# Exploring an antibody interface with Thor profilin

The target is Thor profilin, a protein from a Thorarchaeota archaeon, and the binder is an antibody Fv.

Target sequence: MSDPVMDAYTQAYNSSGNMVQAFGVISESGQVLWQSNNWDLTADASTLMSAVKSRASSVIQNQVKYSTMRSTPESLVARNVQGSGILILTKIDTTSDRWVVAWADAQAQPDGVYVDVDRAAKTLRGKI

Starting design: VH: EVTLKESGPALVKPTQTLTLTCTFSGFSLGTSMVAIGWIRQPPGKALEWLANIDATDKKSYNPSLKNRLTISKDTSKNQVVLTMTNMDPVDTATYYCARVDPLAIGVWGQGTMVTVSS VL: DIQMTQSPSSLSASVGDRVTITCLASEDIEKLLAWYQQKPGKAPKLLIYAASYLESGVPSRFSGSGSGTDYTLTISSLQPEDFATYYCQQYGVLPLTFGGGTKVEIK

Co-folded model of the target and the binder:
């Protein structure tokens, strides 16, 4: 029996041409509900949620700075200008406090991988 | 293009320590969500995983060989080094380094044959 | 440790045949399984990850399926370049473990 979050991660990994390389689910209170084994979000989850809520112009994750490219109340897309990747957050459901957070390779198209991650996040509606 | 190449001795005597270097290009271990792993294959036999190391210096080893293996990295040189102590003729194999992507071993080096004999 | 049992250990087939290779895990691996192709003197090549997803550039005649402990690699119409040894590998639990291999030979 498969884990629905693992399935969503796998879907994003595949549809992005392997550009989405890490995945997690966090709550608005900064609790890590799920994380891929290659990505420890526990020290950063609160900071990530604060950045989304404040529409911050940048966010730091694992000591890497990402400059915000686009932010809405339900999403944030940011990239490291030195080529260390793309950080993506998207809300799973408007009535939930749960967010997907993902990381993509620097060579990816930011808007394209956002769509891949958001589509995967929406498959989690009603399942988590 | 991602490439990995193994280097080290082709012949090792029993009890000696084997040192293998993996030199890779086309990506940076320090800025990615991937690991470098070592896998070996005795002639005509199945593949056996040995060890992984990632960007955060998290290391994992095959527990059947843990006391004999050490993995380390030099990110500035794009190199990963594996040492294996107390070599025995049963350790004769092709040794591969590989990029371990999040959902599979995605890119393999060409492999290097190591023969252990007197 | 999770033991991966592949069957058959070898098979003979003709170009155009449908080939099926199975892999049994000693415990549920939740589809965290990859398939590799290896030709003599060459490194393994990734074909399929997560039990059923094709790696980029892999021909569509390859497919994977399964869940739980039972997994299958299928080649729908065998081509001359498909004669090789195939390995399954689980990545759900350390240590990472491989199946014993299935050699696909020309009939």
């Amino acid at each position: 029996m498969s884990d629905p979050v693992m399935d969503a991660y796998t879907q994003a990994y595949n549809s992005s041409g392997n550009m989405v390389q890490a995945f997690g689910v966090i709550s608005e209170s900064g609790q890590v509900l799920w994380q891929s084994n290659n990505w420890d979000l526990t020290a950063d989850a609160s900071t990530l949620m604060s950045a989304v809520k404040s529409r911050a112009s940048s966010v730091i994750q694992n000591q890497v700075k990402y400059s915000t490219m686009r932010s809405t109340p339900e999403s944030l897309v940011a990239r490291n200008v030195q080529g260390s990747g793309i950080l993506i957050l998207t809300k799973i459901d408007t009535t939930s406090d749960r967010w997907v957070v993902a990381w993509a390779d620097a060579q990816a198209q930011p808007d394209g991988v956002y769509v891949d991650v958001d589509r995967a996040a929406k498959t989690l509606r009603g399942k988590i | 293009e991602v490439t990995l190449k193994e280097s080290g001795p082709a012949l090792v005597k029993p009890t000696q320590t084997l040192t293998l270097t993996c030199t890779f290009s086309g990506f940076s271990l320090g800025t990615s969500m991937v690991a470098i792993g070592w896998i070996r294959q005795p002639p005509g036999k199945a593949l056996e995983w040995l060890a992984n190391i990632d960007a955060t210096d998290k290391k994992s080893y095959n527990p059947s060989l843990k006391n004999r293996l050490t993995i380390s990295k030099d990110t500035s040189k794009n190199q990963v080094v594996l040492t294996m102590t107390n070599m025995d003729p049963v350790d004769t194999a092709t040794y591969y380094c590989a990029r371990v992507d999040p959902l599979a071993i995605g890119v393999w080096g060409q492999g290097t044959m190591v023969t252990v004999s007197s | 440790d999770i033991q991966m049992t592949q069957s058959p250990s070898s098979l003979s087939a003709s170009v155009g045949d449908r080939v099926t290779i199975t892999c049994l895990a000693s415990e549920d691996i939740e589809k965290l399984l990859a398939w590799y192709q290896q030709k003599p003197g060459k490194a393994p090549k990734l074909l399929i990850y997560a039990a059923s997803y094709l790696e980029s550039g892999v021909p569509s005649r390859f497919s994977g399926s399964g869940s739980g402990t039972d997994y299958t690699l299928t080649i729908s119409s065998l081509q001359p370049e498909d004669f090789a040894t195939y390995y399954c590998q689980q990545y759900g639990v350390l240590p990472l473990t491989f199946g014993g291999g299935t050699k696909v030979e020309i009939k």

The site combines a helical face (M6, D7, Y9, T10, Y13, N14), a strand surface (Q21, A22, Y66, W103) and nearby loops (N18, N37, N38, W39). Antibody residues are marked HC for the heavy chain or LC for the light chain, and unmarked residues belong to the target. Numbering runs sequentially along each chain.

At the start, HC M33 in CDR-H1 lies against Q21, A22, W39 and W103. HC P102 and HC L103 in CDR-H3 meet the helix, as do LC L32, LC Y49 and LC Y53. All structures and binding outcomes here are computed, and none is measured.

## Round 1

What does HC M33N with LC Y49T/Y53N do?

Prediction: The design ranks far worse than the start, which remains the running best. It cannot be placed reliably on the target, so its contacts are unknown. Small polar residues replace the methionine beside W39 and W103 and the tyrosines covering T10, Y13 and N14, probably sacrificing too much buried surface.

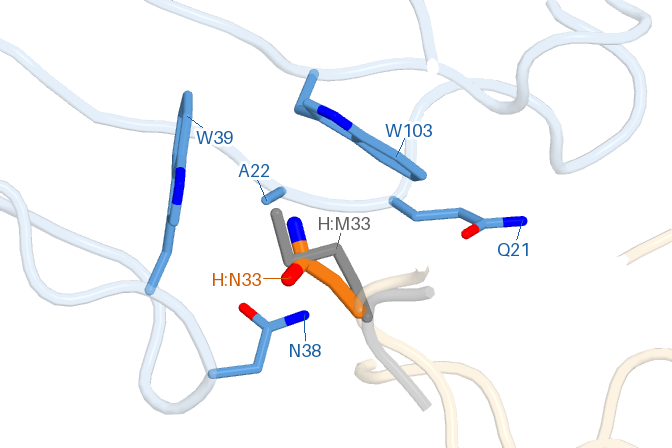
HC M33N is shown with the old side chain in gray, the new one in orange, and target Q21, A22, N38, W39 and W103 in blue. Each close-up shows one of several predicted models, with close polar atoms joined by dashes; the text follows the consensus of the predictions, so the two can differ.

## Round 2

How does HC L103V with LC K31N/L32W/A50T fare?

Prediction: It comes out behind the running best. HC V103 keeps Y13 but trades T10 for Y9, while neighboring HC P102 loses Y13 and Q21. LC W32 still meets M6, and LC T50 gains a hydrogen bond to T10. That gain may be too little to offset the disturbed CDR-H3.

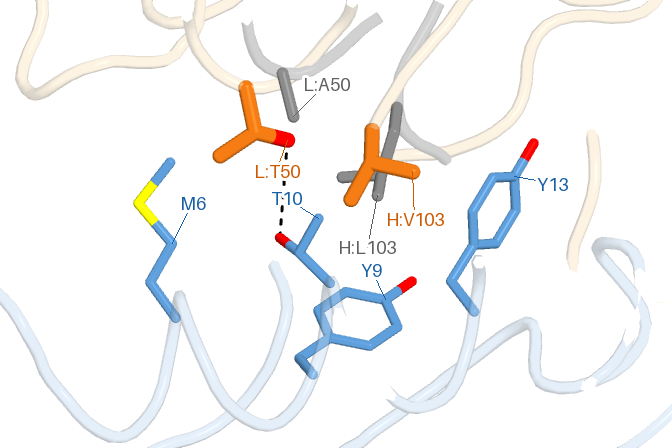
HC L103V and LC A50T appear with target M6, Y9, T10 and Y13.

## Round 3

What follows from HC P102Y with LC K31Y/L54T?

Prediction: The calculation strongly disfavors it. Where the proline rests against Y13 and Q21, HC Y102 reaches Y9 and S36 through N38, hydrogen bonding to N37. The antibody shifts, parting LC L32 from M6 and breaking the bond from LC Y49 to N14. A bulky ring in place of compact proline plausibly forces the move.

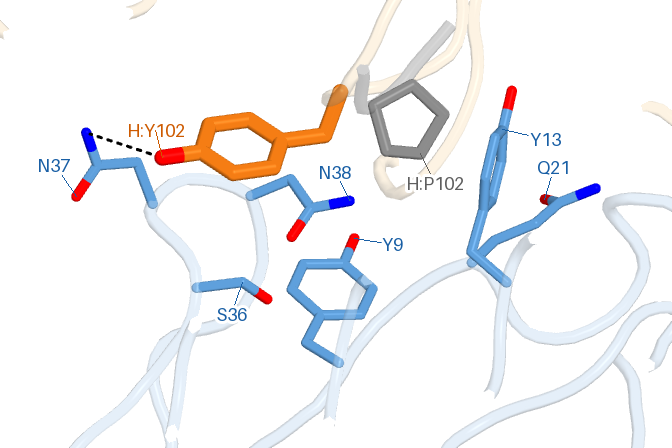
HC P102Y is drawn among target Y9, Y13, Q21, S36, N37 and N38.

## Round 4

Where does HC M33F/A104K with LC E30S land?

Prediction: It comes out far ahead and becomes the running best. HC F33 keeps the methionine's packing partners and adds N38, while its backbone hydrogen bond switches from N38 to Q21. A flat aromatic ring should suit a patch lined by tryptophans. HC K104 hydrogen bonds to N18, where alanine makes no lasting contact.

LC E30S removes a negative charge near acidic D3 and D7, which may help LC K31 form its new salt bridge to D7. The three edits arrive together, so their contributions cannot be separated.

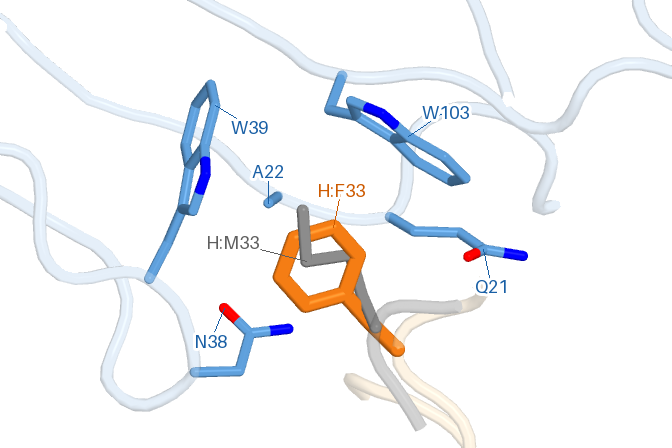
HC M33F is shown against target Q21, A22, N38, W39 and W103.

## Round 5

What does HC T31S do alone?

Prediction: The ranking is about level, and the edit is not kept. Threonine only grazes S84 and W103, and serine holds no steady contact. HC S32 gains contact with W103 as HC F33 loses its backbone bond to Q21, perhaps an even trade.

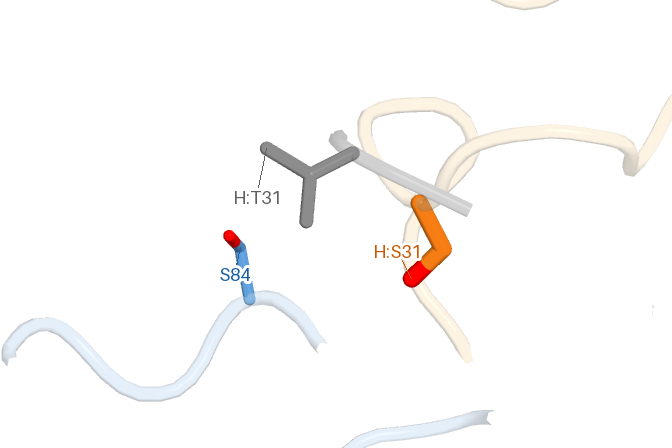
HC T31S appears near target S84.

## Round 6

How does HC L103M with LC S30L/Y49V/G92Y compare?

Prediction: It falls far behind the running best, with no dependable model of the complex. Before the edits, HC L103 covers Y9, T10 and Y13, and LC Y49 leans on Y13 while hydrogen bonding to N14 and N18. Valine has neither tyrosine's ring nor its hydroxyl, a likely cost, though any of the edits could contribute.

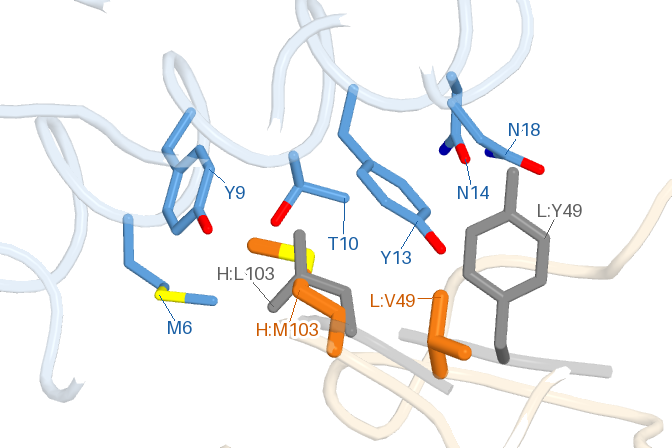
HC L103M and LC Y49V are drawn with target M6, Y9, T10, Y13, N14 and N18.

## Round 7

What is the effect of HC S32L/F33L/P102V?

Prediction: This combination ranks far worse. HC L33 retains Q21 and W103 but misses A22, N38 and W39, suggesting that leucine cannot span the patch as the ring does. HC V102 meets Y9 instead of Y13 and Q21, and HC L32 only brushes D105.

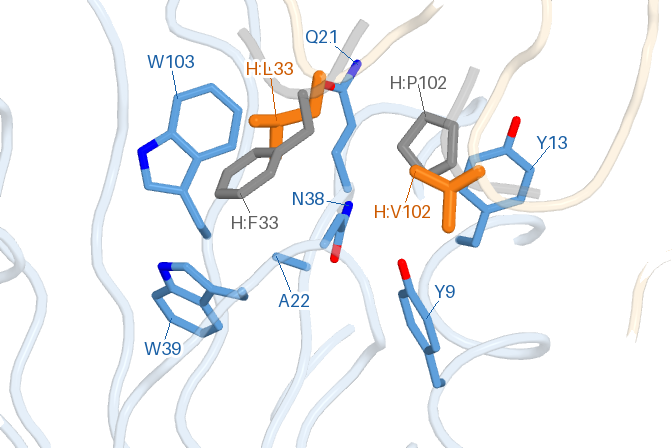
HC F33L and HC P102V appear with target Y9, Y13, Q21, W39 and W103.

## Round 8

What happens with HC S32L/F33Q and LC S30V?

Prediction: The set is disfavored by the calculation. Of the phenylalanine's partners, HC Q33 keeps only W103, and a flexible polar amide seems a poor match for this aromatic surface. LC V30 gains nonpolar contact with M1 and M6, apparently without making up the difference.

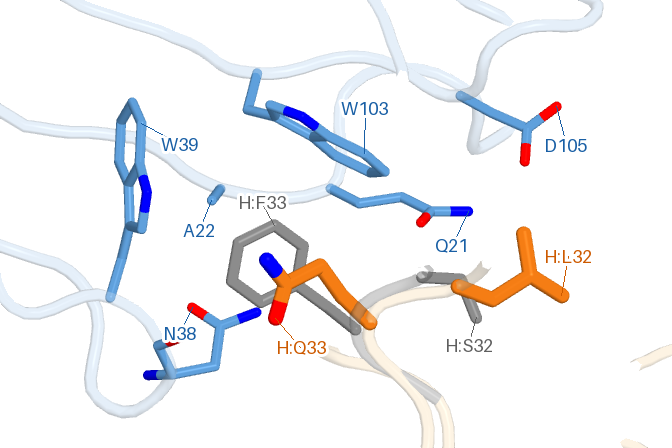
HC F33Q and HC S32L are shown with target Q21, A22, N38, W39, W103 and D105.

## Round 9

How does LC G92Q fare by itself?

Prediction: It roughly ties with the running best and is set aside. Glycine skims N37, whereas glutamine finds no lasting partner. Elsewhere, HC L103 gains M6, and LC K31 exchanges its D7 salt bridge for a hydrogen bond to S2.

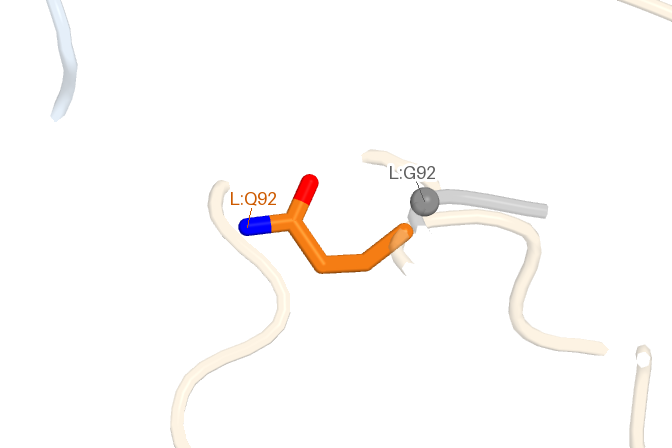
LC G92Q is shown with no target residue close enough to draw.

## Round 10

What comes of HC F33Y/P102L with LC S30Y?

Prediction: The result ranks far worse, and its placement is too uncertain to assign contacts. The added hydroxyl of HC Y33 may fit poorly beside W39 and W103. Alternatively, losing HC P102 may loosen the loop that meets Y13 and Q21.

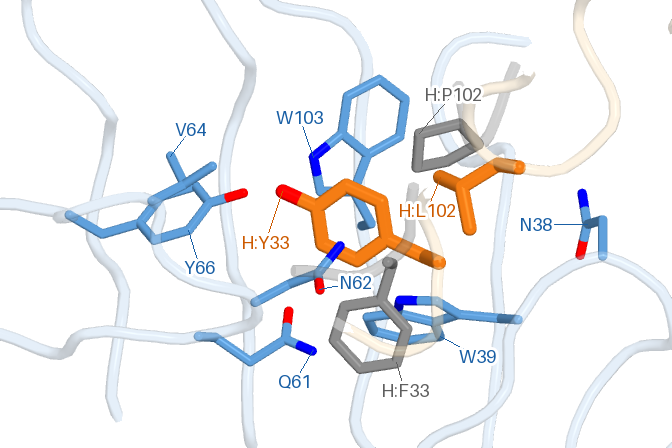
HC F33Y/P102L is shown with the old binder laid onto the new pose, near target N38, W39, Y66 and W103.

## Round 11

Where does HC T31S/D101E with LC Y91N/G92Q rank?

Prediction: It comes out slightly ahead, and all four edits carry forward. HC S31 now hydrogen bonds to Q21, although HC F33 loses its backbone bond there. The longer HC E101 hydrogen bonds to Y13, which aspartate scarcely reaches. LC N91 and LC Q92 both form backbone hydrogen bonds with N37, previously only grazed.

HC T31S and LC G92Q are each neutral alone, so the small gain presumably comes from the other edits or from the combination.

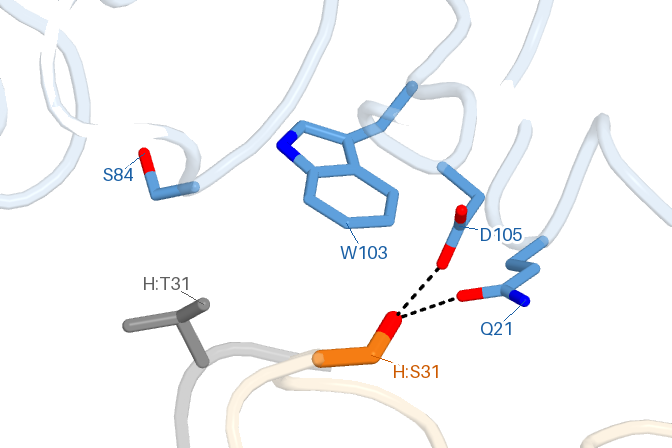
HC T31S appears with target Q21, S84, W103 and D105.

## Round 12

What does HC V100I change?

Prediction: The ranking is essentially unchanged, so valine stays. Neither side chain holds a contact with the target, which may be why the extra carbon matters little. LC Y49 loses its bond to N18 without evident cost.

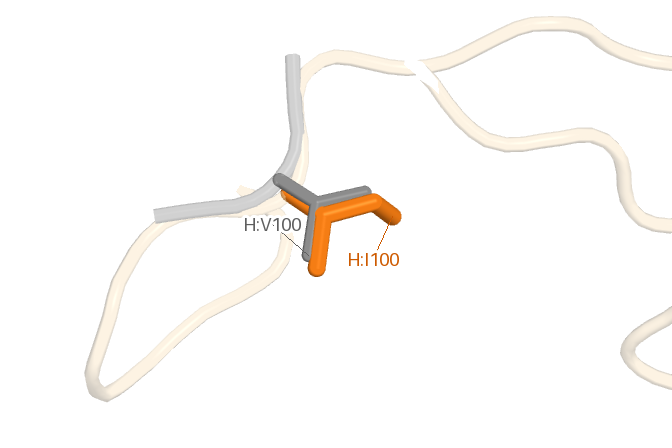
HC V100I is shown with no target residue within drawing range.

## Round 13

How does HC S31N with LC S30L/K31I/Y53S perform?

Prediction: It ranks worse than the running best. HC N31 keeps the Q21 bond and adds contacts with D105 and W103. However, LC I31 gives up the D7 salt bridge to lie against S2 and M6, and LC S53 bonds to N14 but leaves T10. HC L103 and LC A50 also lose T10, so reduced coverage of the helix may outweigh the gains.

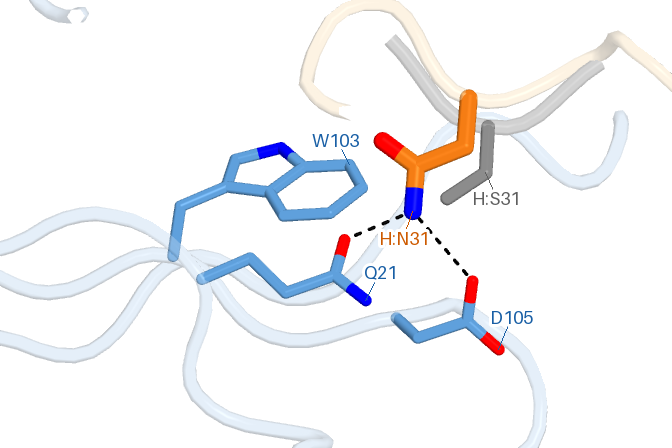
HC S31N is drawn beside target Q21, W103 and D105.

## Round 14

What results from HC L103V with LC K31H/Q92H?

Prediction: The variant is heavily disfavored and has no trustworthy bound arrangement. Valine shortens the side chain spanning Y9, T10 and Y13, and mostly neutral histidine is probably a poor substitute for lysine opposite D7. Whether LC H92 preserves the backbone bond with N37 is unknown.

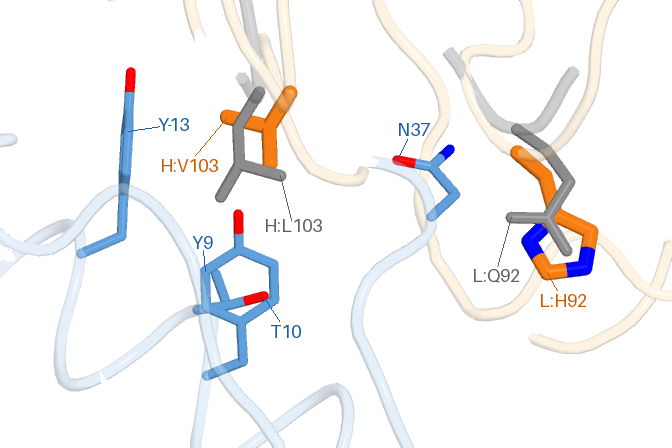
HC L103V and LC Q92H appear with target Y9, T10, Y13 and N37.

## Round 15

What about HC F33W/P102S with LC Y49T?

Prediction: It ends up far behind, and the model settles on no reliable position. Tryptophan may be too large for the space phenylalanine fills by W39 and W103. The other edits remove the proline and tyrosine rings that touch Y13, so size alone cannot be blamed.

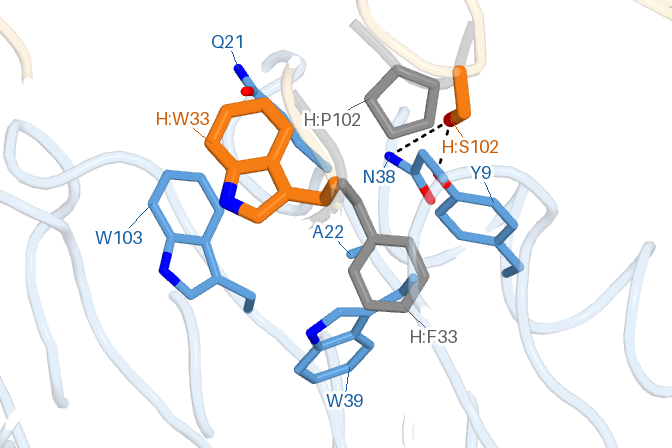
HC F33W/P102S is shown with the old binder overlaid on the new pose, near target Y9, Q21, W39 and W103.

## Round 16

How does HC S32M compare?

Prediction: The calculation slightly favors it, making it the running best. Serine has no steady partner, while methionine reaches W103, and LC Y49 loses its N18 bond. This single edit accounts for the gain, probably by laying a flexible nonpolar chain against the tryptophan ring. Leucine here, in rounds 7 and 8, makes no such contact, though those designs also replace HC F33.

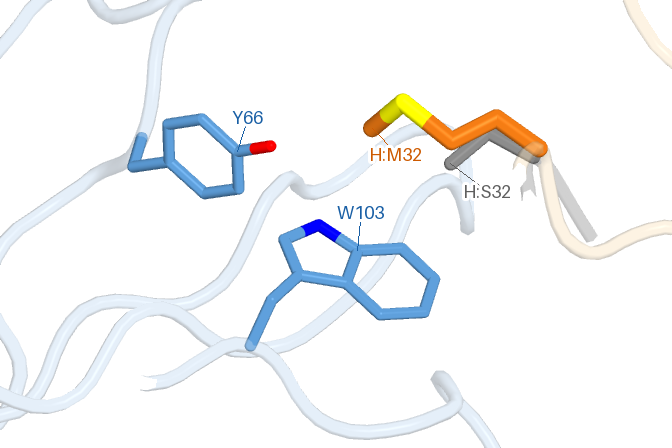
HC S32M is drawn with target Y66 and W103.

## Round 17

What does HC L103Y with LC K31F/Y49S do?

Prediction: It ranks far worse, leaving no credible complex to inspect. Phenylalanine cannot form the D7 salt bridge, serine lacks the ring that covers Y13, and tyrosine may crowd the leucine's place among Y9, T10 and Y13. Any of these could unsettle the fit along the helix.

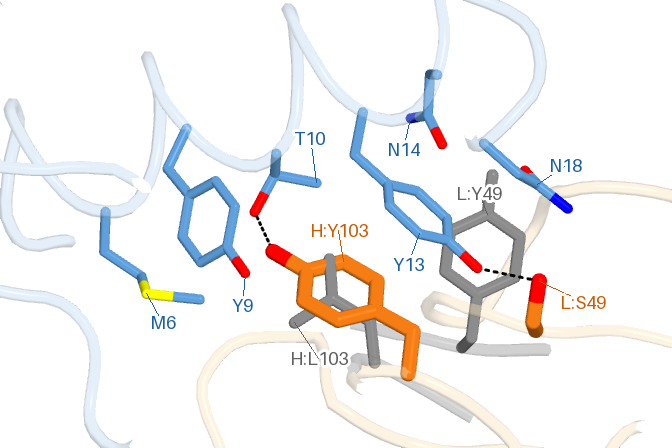
HC L103Y and LC Y49S appear with target M6, Y9, T10, Y13, N14 and N18.

## Which design ranks best overall?

The round 16 design does, far ahead of the start in the prediction. It carries HC T31S/S32M/M33F/D101E/A104K and LC E30S/Y91N/G92Q, and its interface is modelled with confidence.

Final design: VH: EVTLKESGPALVKPTQTLTLTCTFSGFSLGSMFVAIGWIRQPPGKALEWLANIDATDKKSYNPSLKNRLTISKDTSKNQVVLTMTNMDPVDTATYYCARVEPLKIGVWGQGTMVTVSS VL: DIQMTQSPSSLSASVGDRVTITCLASEDISKLLAWYQQKPGKAPKLLIYAASYLESGVPSRFSGSGSGTDYTLTISSLQPEDFATYYCQQNQVLPLTFGGGTKVEIK

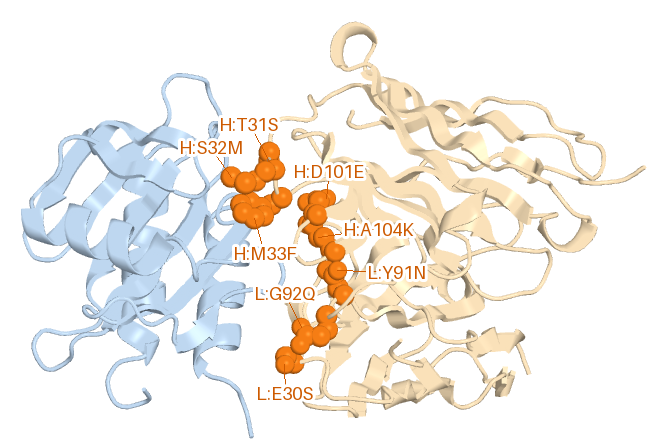
The whole final complex shows the target in pale blue and the binder in pale orange, with side chains that differ from the start as orange spheres.

## What does this target want from a binder?

On the strand surface and adjoining loop, the predictions favor nonpolar coverage: phenylalanine at HC 33 across Q21, A22, N38, W39 and W103, with methionine at HC 32 also against W103. Along the helix, they favor compact HC P102, aliphatic HC L103, and the aromatic rings of LC Y49 and LC Y53, together covering Y9, T10, Y13 and N14.

Around this core, the favored design places positive LC K31 opposite D7, with an uncharged residue at LC 30. Hydrogen bonds link HC K104 to N18 and HC S31 to Q21, and backbone bonds join LC N91 and LC Q92 to N37.

The calculations argue against exchanging HC F33 for smaller, more polar or larger residues, replacing HC P102 or HC L103, shrinking LC Y49 or LC Y53, or removing the charge of LC K31. Each warning rests on combined edits, so individual costs remain uncertain. Across those combinations, new contacts at the rim do not rescue the predicted binding of a design that gives up its central ones.